Mutations in a nanobody designed against a bacterial response regulator

The target was a response regulator from Pseudomonadota, possibly a single domain of a longer protein. The site lay mainly on a helical stretch, where small or nonpolar side chains alternated with charged ones, and extended onto a neighbouring strand. Every structure and binding outcome described here was computed rather than measured.

Target sequence: MPNETLKRILCVEDEADIQAIVRIALEAVGGFELMVCGSGHDALRDAPTYEPDLILLDVMMPKLDGPATLVELRKQPSLKNTPIVFMTAKVQTHEVEQYRKMGAADVIAKPFDPMTLSDTLRGIWNNVP

Starting nanobody sequence: QVQLVESGGGLVQPGGSLRLSCVASGFTFSNYLNNWFRQAPGKEREFVAGVLVGINLLYYADSVKGRFTVSRDDAKNTVYLQMNSLKPEDTGVYYCKRQPVGSNWALWGQGTQVTVSS

Residues were numbered sequentially along each chain, not by an antibody scheme. In the starting model, binder L33 (CDR1), L52 and Y59 (CDR2) gathered around target I24, while framework F47 lay against target A28 and V29. In CDR3, K97 formed a salt bridge with target E27, V101 covered target A16 and A20, and Q99, S103 and N104 engaged target R23. Each trial mutated the binder and was compared with the parent sequence, meaning the best design up to that point.

Trial 1 combined Q99R, V101E and S103D in CDR3, and the variant was predicted to perform far worse than the parent sequence. No reliable complex emerged. An arginine beside target R23 and a carboxylate against target A16 and A20 were both plausible liabilities, but the mutations could not be judged separately.

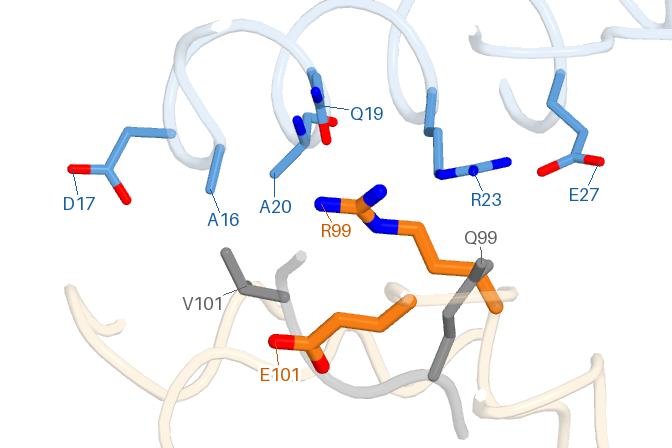
Q99R and V101E laid onto the earlier pose near target A16, A20 and R23, with old side chains in gray, new ones in orange and target residues in blue. The close-ups each come from a single predicted structure, whose polar contacts are dashed; the text goes by what most predictions agree on, which may be fewer bonds.

Trial 2 tested V101T, and predicted affinity diminished. Valine had rested on target A16 and A20, whereas threonine only grazed A20. The two are similar in shape, so the hydroxyl was probably a poor substitute for a methyl group on this nonpolar patch.

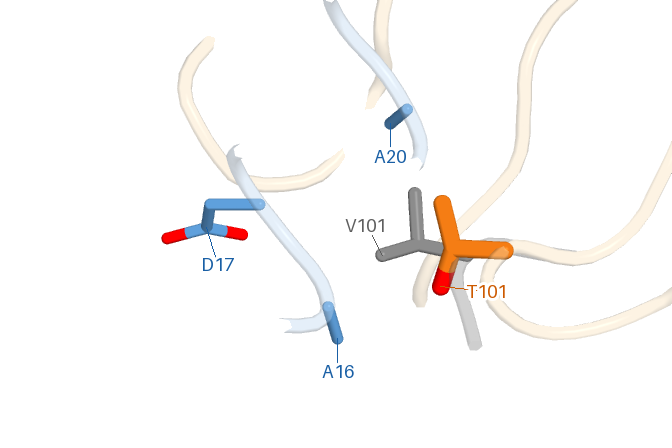
V101T with target A16, D17 and A20.

Carrying L52Y in trial 3, the binder was expected to attach much less firmly. Leucine had sat against target A20 and I24, but the tyrosine variant could not be placed with confidence. The larger ring may have been hard to accommodate in this CDR2 loop as it stood.

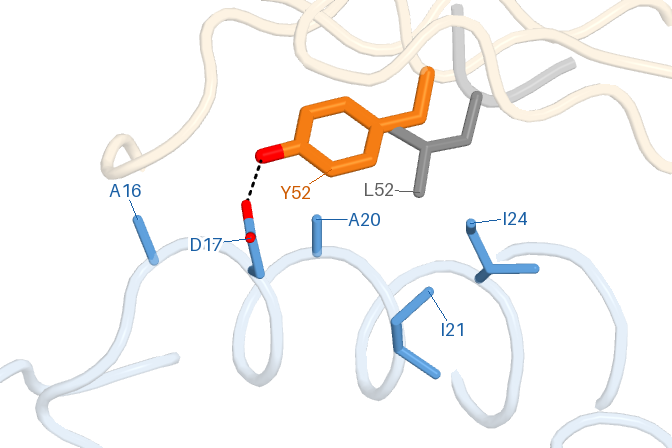
L52Y with target D17, A20, I21 and I24.

Trial 4 introduced Y59G, S103P and N104I, and the predicted consequence for complex formation was a large loss. The binding mode was left undefined. Glycine removed the ring that had met target I24, proline constrained the backbone that had hydrogen-bonded to target R23, and isoleucine lacked the amide of N104, which had bonded to R23 and the backbone of target V36. Any of these could have contributed.

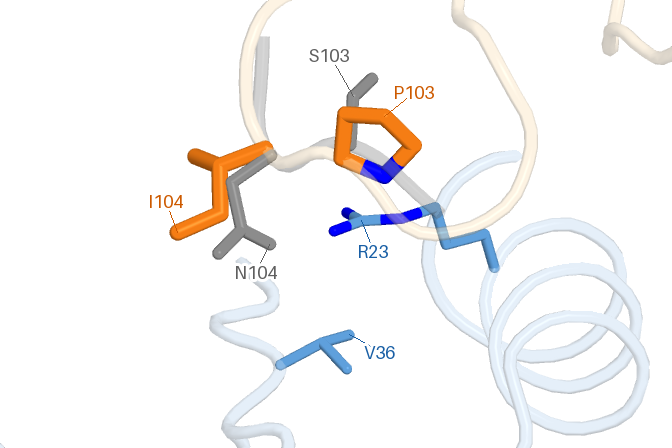
S103P and N104I laid onto the earlier pose beside target R23 and V36.

With V101I in trial 5, the modelled complex seemed more loosely bound. Isoleucine kept the contact with target A16 but not that with A20. Since it is also nonpolar, the result suggested that size mattered here as well as polarity.

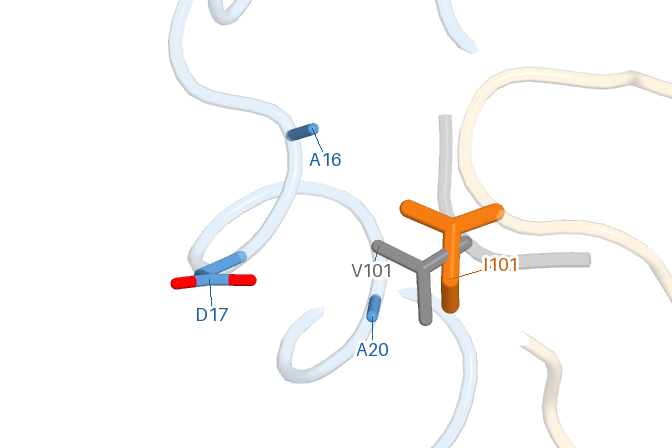
V101I with target A16, D17 and A20.

In trial 6, the computed binding call for L52E was a large loss. The model found no dependable arrangement of the two proteins. Leucine's contacts with target A20 and I24 had been nonpolar, and a carboxylate there would probably be costly to bury and repelled by nearby target D17.

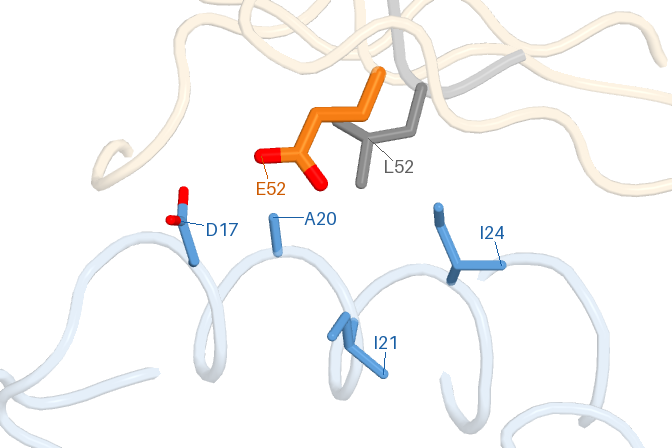
L52E with target D17, A20, I21 and I24.

The L52P variant of trial 7 was predicted to perform far worse than the parent sequence. Proline still touched target I24 but no longer reached A20. Binder I55 now met target D17 and I21, and binder Y59 met target P114. Proline may have reshaped CDR2, and the added contacts evidently did not compensate.

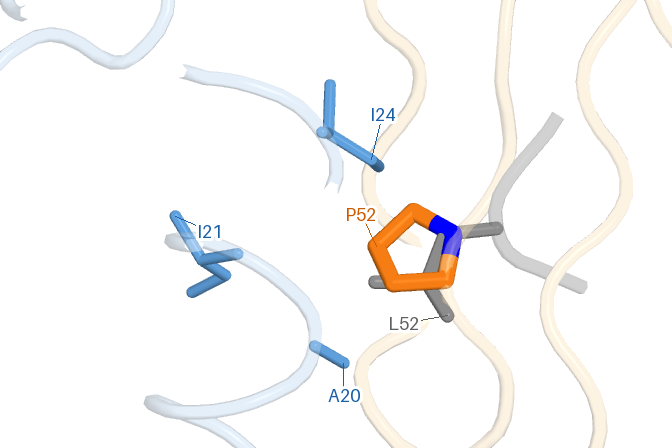
L52P with target A20, I21 and I24.

Trial 8 combined N34L in CDR1, N56G in CDR2 and Q99R, and predicted affinity fell sharply. No credible pose was obtained. Neither asparagine had made a lasting target contact, although either could have supported its loop. Q99R again put a positive charge beside target R23, but it was never tested alone.

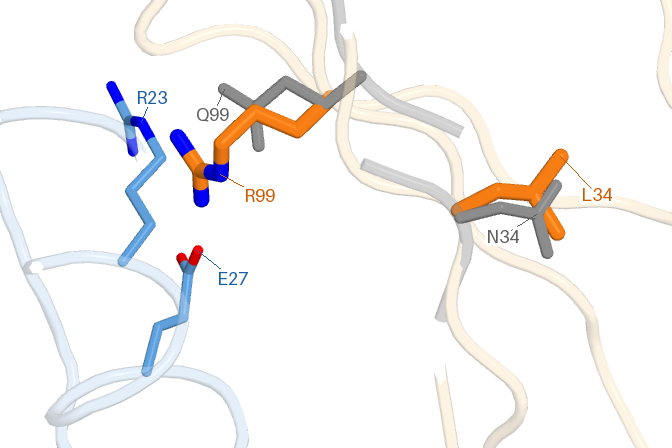
Q99R and N34L laid onto the earlier pose near target R23 and E27.

Carrying Q99N in trial 9, the binder was expected to attach more firmly. Asparagine, the same neutral amide on a shorter side chain, lay against target R23 just as glutamine had, so the contacts did not explain the gain. This variant became the parent sequence.

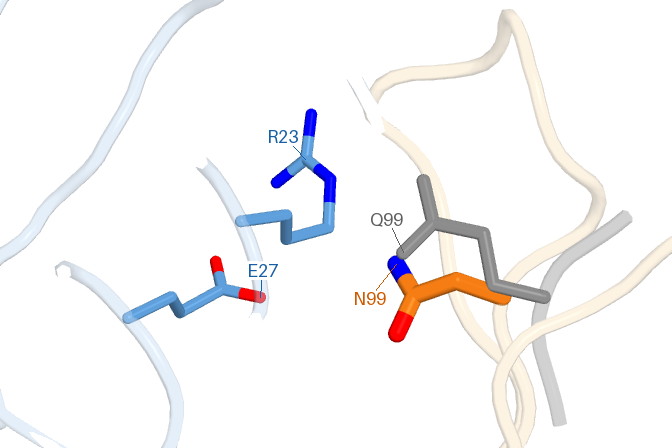
Q99N with target R23 and E27.

Trial 10 applied V101T to the new parent sequence, and the predicted effect on complex formation was a large loss. Where valine had covered target A16 and A20, threonine gave no reliable pose. As in trial 2, the patch appeared to disfavor a hydroxyl.

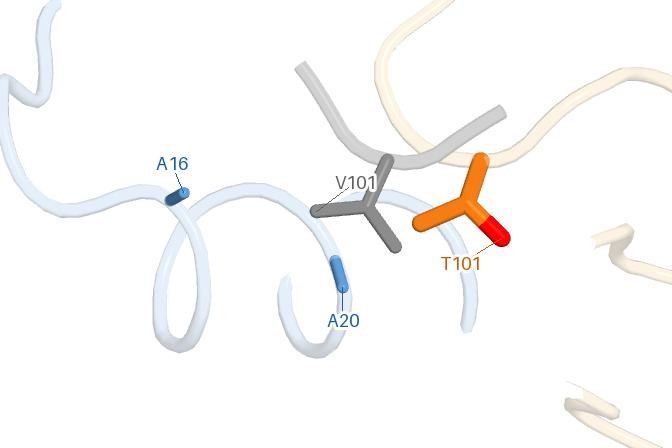
V101T with target A16 and A20.

With L52Y added to the parent sequence in trial 11, the modelled complex seemed much more loosely bound. Tyrosine kept leucine's contacts with target A20 and I24, extended to I21 and D17, and hydrogen-bonded to D17. These contacts looked favorable and did not account for the loss.

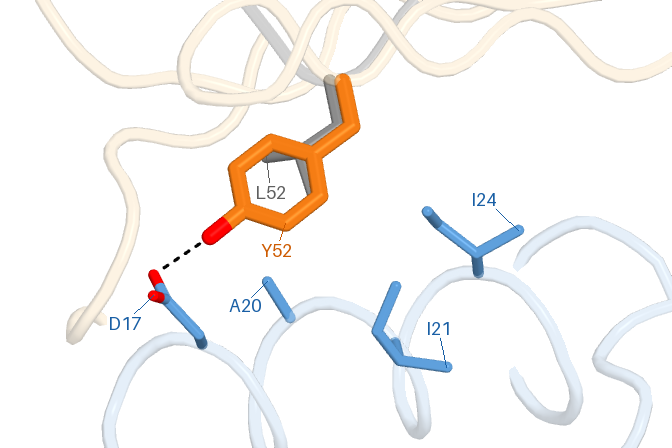
L52Y with target D17, A20, I21 and I24.

For Y59P, N99W and G102S in trial 12, the computed binding call was a large loss. The variant had no well-defined position on the target. The mutations removed the aromatic ring next to target I24, put a bulky indole where asparagine had met target R23, and replaced a flexible glycine that had brushed target Q19. Their individual effects were unresolved.

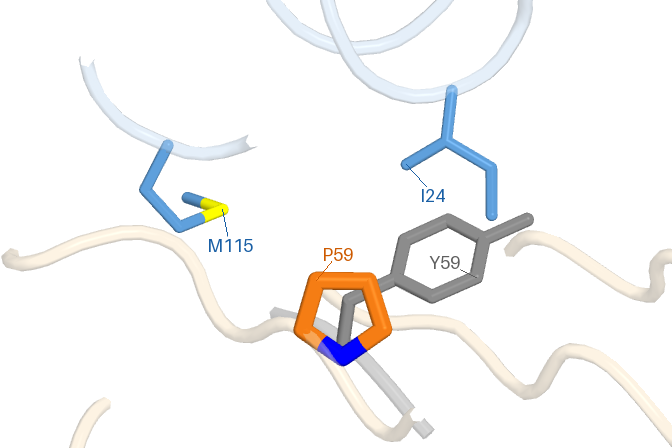
Y59P with target I24 and M115.

The L33Y variant of trial 13 was predicted to perform far worse than the parent sequence. Leucine had nestled against target R23 and I24, and with tyrosine no trustworthy complex was found. This central position probably had too little room for the ring and its hydroxyl.

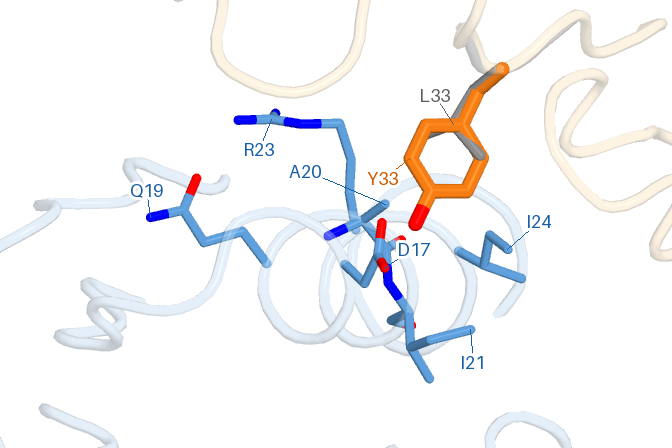
L33Y laid onto the earlier pose near target A20, R23 and I24.

Trial 14 combined L52Y, I55T and N99Q, and predicted affinity improved. Y52 hydrogen-bonded to target D17 and lay against D17 and A20, giving up leucine's contact with I24. T55 lightly touched D17, where isoleucine had made no consistent contact, and the restored Q99 still met target R23. Binder L33 gained a contact with target A20, while binder V101 lost its own and framework F37 left target A28.

This variant became the parent sequence. It differed from the trial 3 variant only by I55T, so that mutation was what made Y52 favorable in the predictions. The smaller, more polar threonine may have let the ring settle beside D17. I55T was not tested with leucine at position 52.

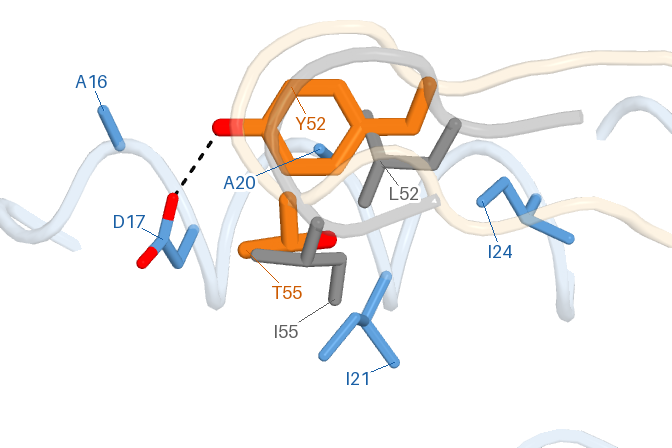
L52Y and I55T with target D17, A20, I21 and I24.

Carrying V101Y in trial 15, the binder was expected to attach much less firmly. Tyrosine touched target A16 as valine had, but binder L33 lost target A20 and binder F37 returned to target A28. The bulky ring may have tilted the binder away from its previous fit.

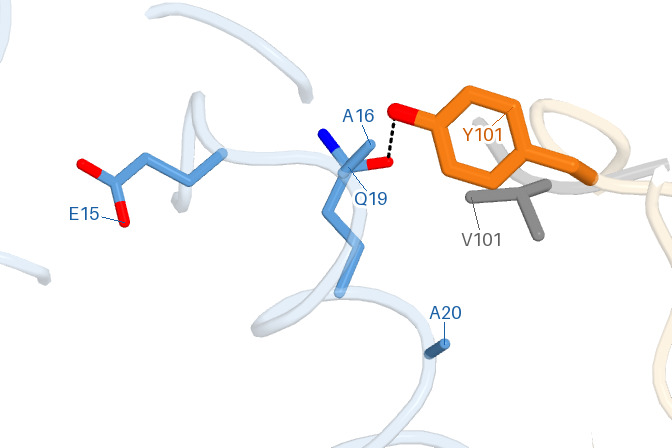
V101Y with target E15, A16, Q19 and A20.

Trial 16 introduced L33N, Y52H and N104P, and the predicted consequence for complex formation was a large loss. The pose became uncertain. Asparagine made the contact with target A20, R23 and I24 polar, histidine lacked the hydroxyl available to target D17, and proline removed the amide from a residue that had engaged target R23, M35 and V36. No single mutation could be held responsible.

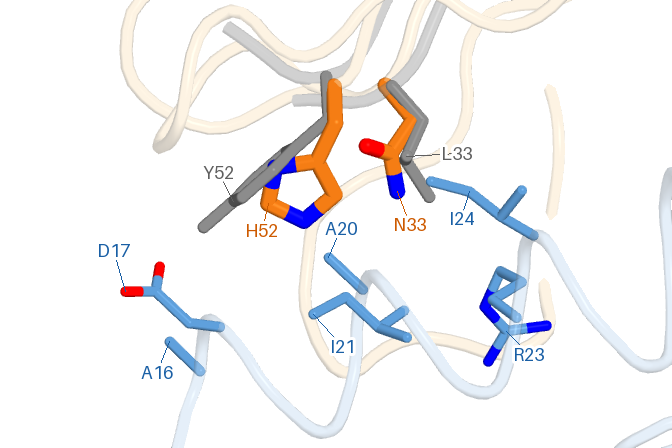
L33N and Y52H laid onto the earlier pose near target D17, A20, R23 and I24.

The best design overall came from trial 14. Because Q99N had been reversed, it differed from the start only by L52Y and I55T. It was predicted to bind far better than the starting nanobody, with a confidently modelled interface.

Final nanobody sequence: QVQLVESGGGLVQPGGSLRLSCVASGFTFSNYLNNWFRQAPGKEREFVAGVYVGTNLLYYADSVKGRFTVSRDDAKNTVYLQMNSLKPEDTGVYYCKRQPVGSNWALWGQGTQVTVSS

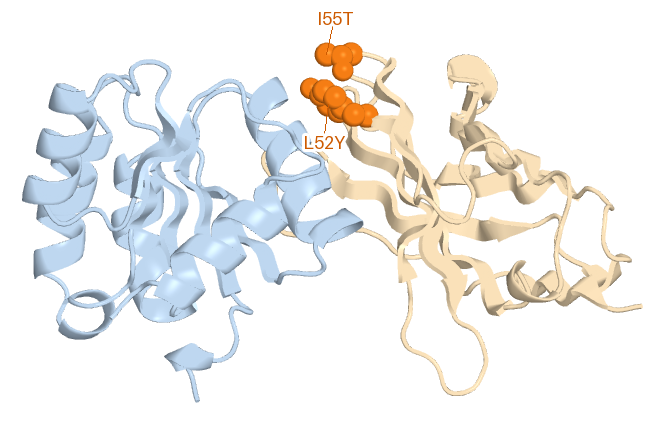
The whole final complex, with the target in pale blue, the binder in pale orange and the side chains at positions 52 and 55 as orange spheres.

For this target, the predictions favored closely fitted nonpolar side chains along the helix: binder L33 over target A20, R23 and I24, and V101 on target A16. Binder Y59 on target I24 and F47 on target A28 completed this surface, although neither was varied alone. Tyrosine at binder position 52, hydrogen-bonded to target D17, was favored only when accompanied by T55.

The favored polar arrangement kept binder K97 paired with target E27 and a neutral amide, glutamine or asparagine, at position 99 beside target R23. It also kept the backbone hydrogen bond between S103 and R23, and the bonds from N104 to R23 and the target V36 backbone, though their separate contributions were not tested. The predictions argued against tyrosine at binder position 33, glutamate or proline at 52, tyrosine at 52 alongside I55, and larger or more polar residues at 101. Combinations that put charges or prolines into CDR3 were also disfavored, and extra contacts alone did not ensure stronger predicted binding.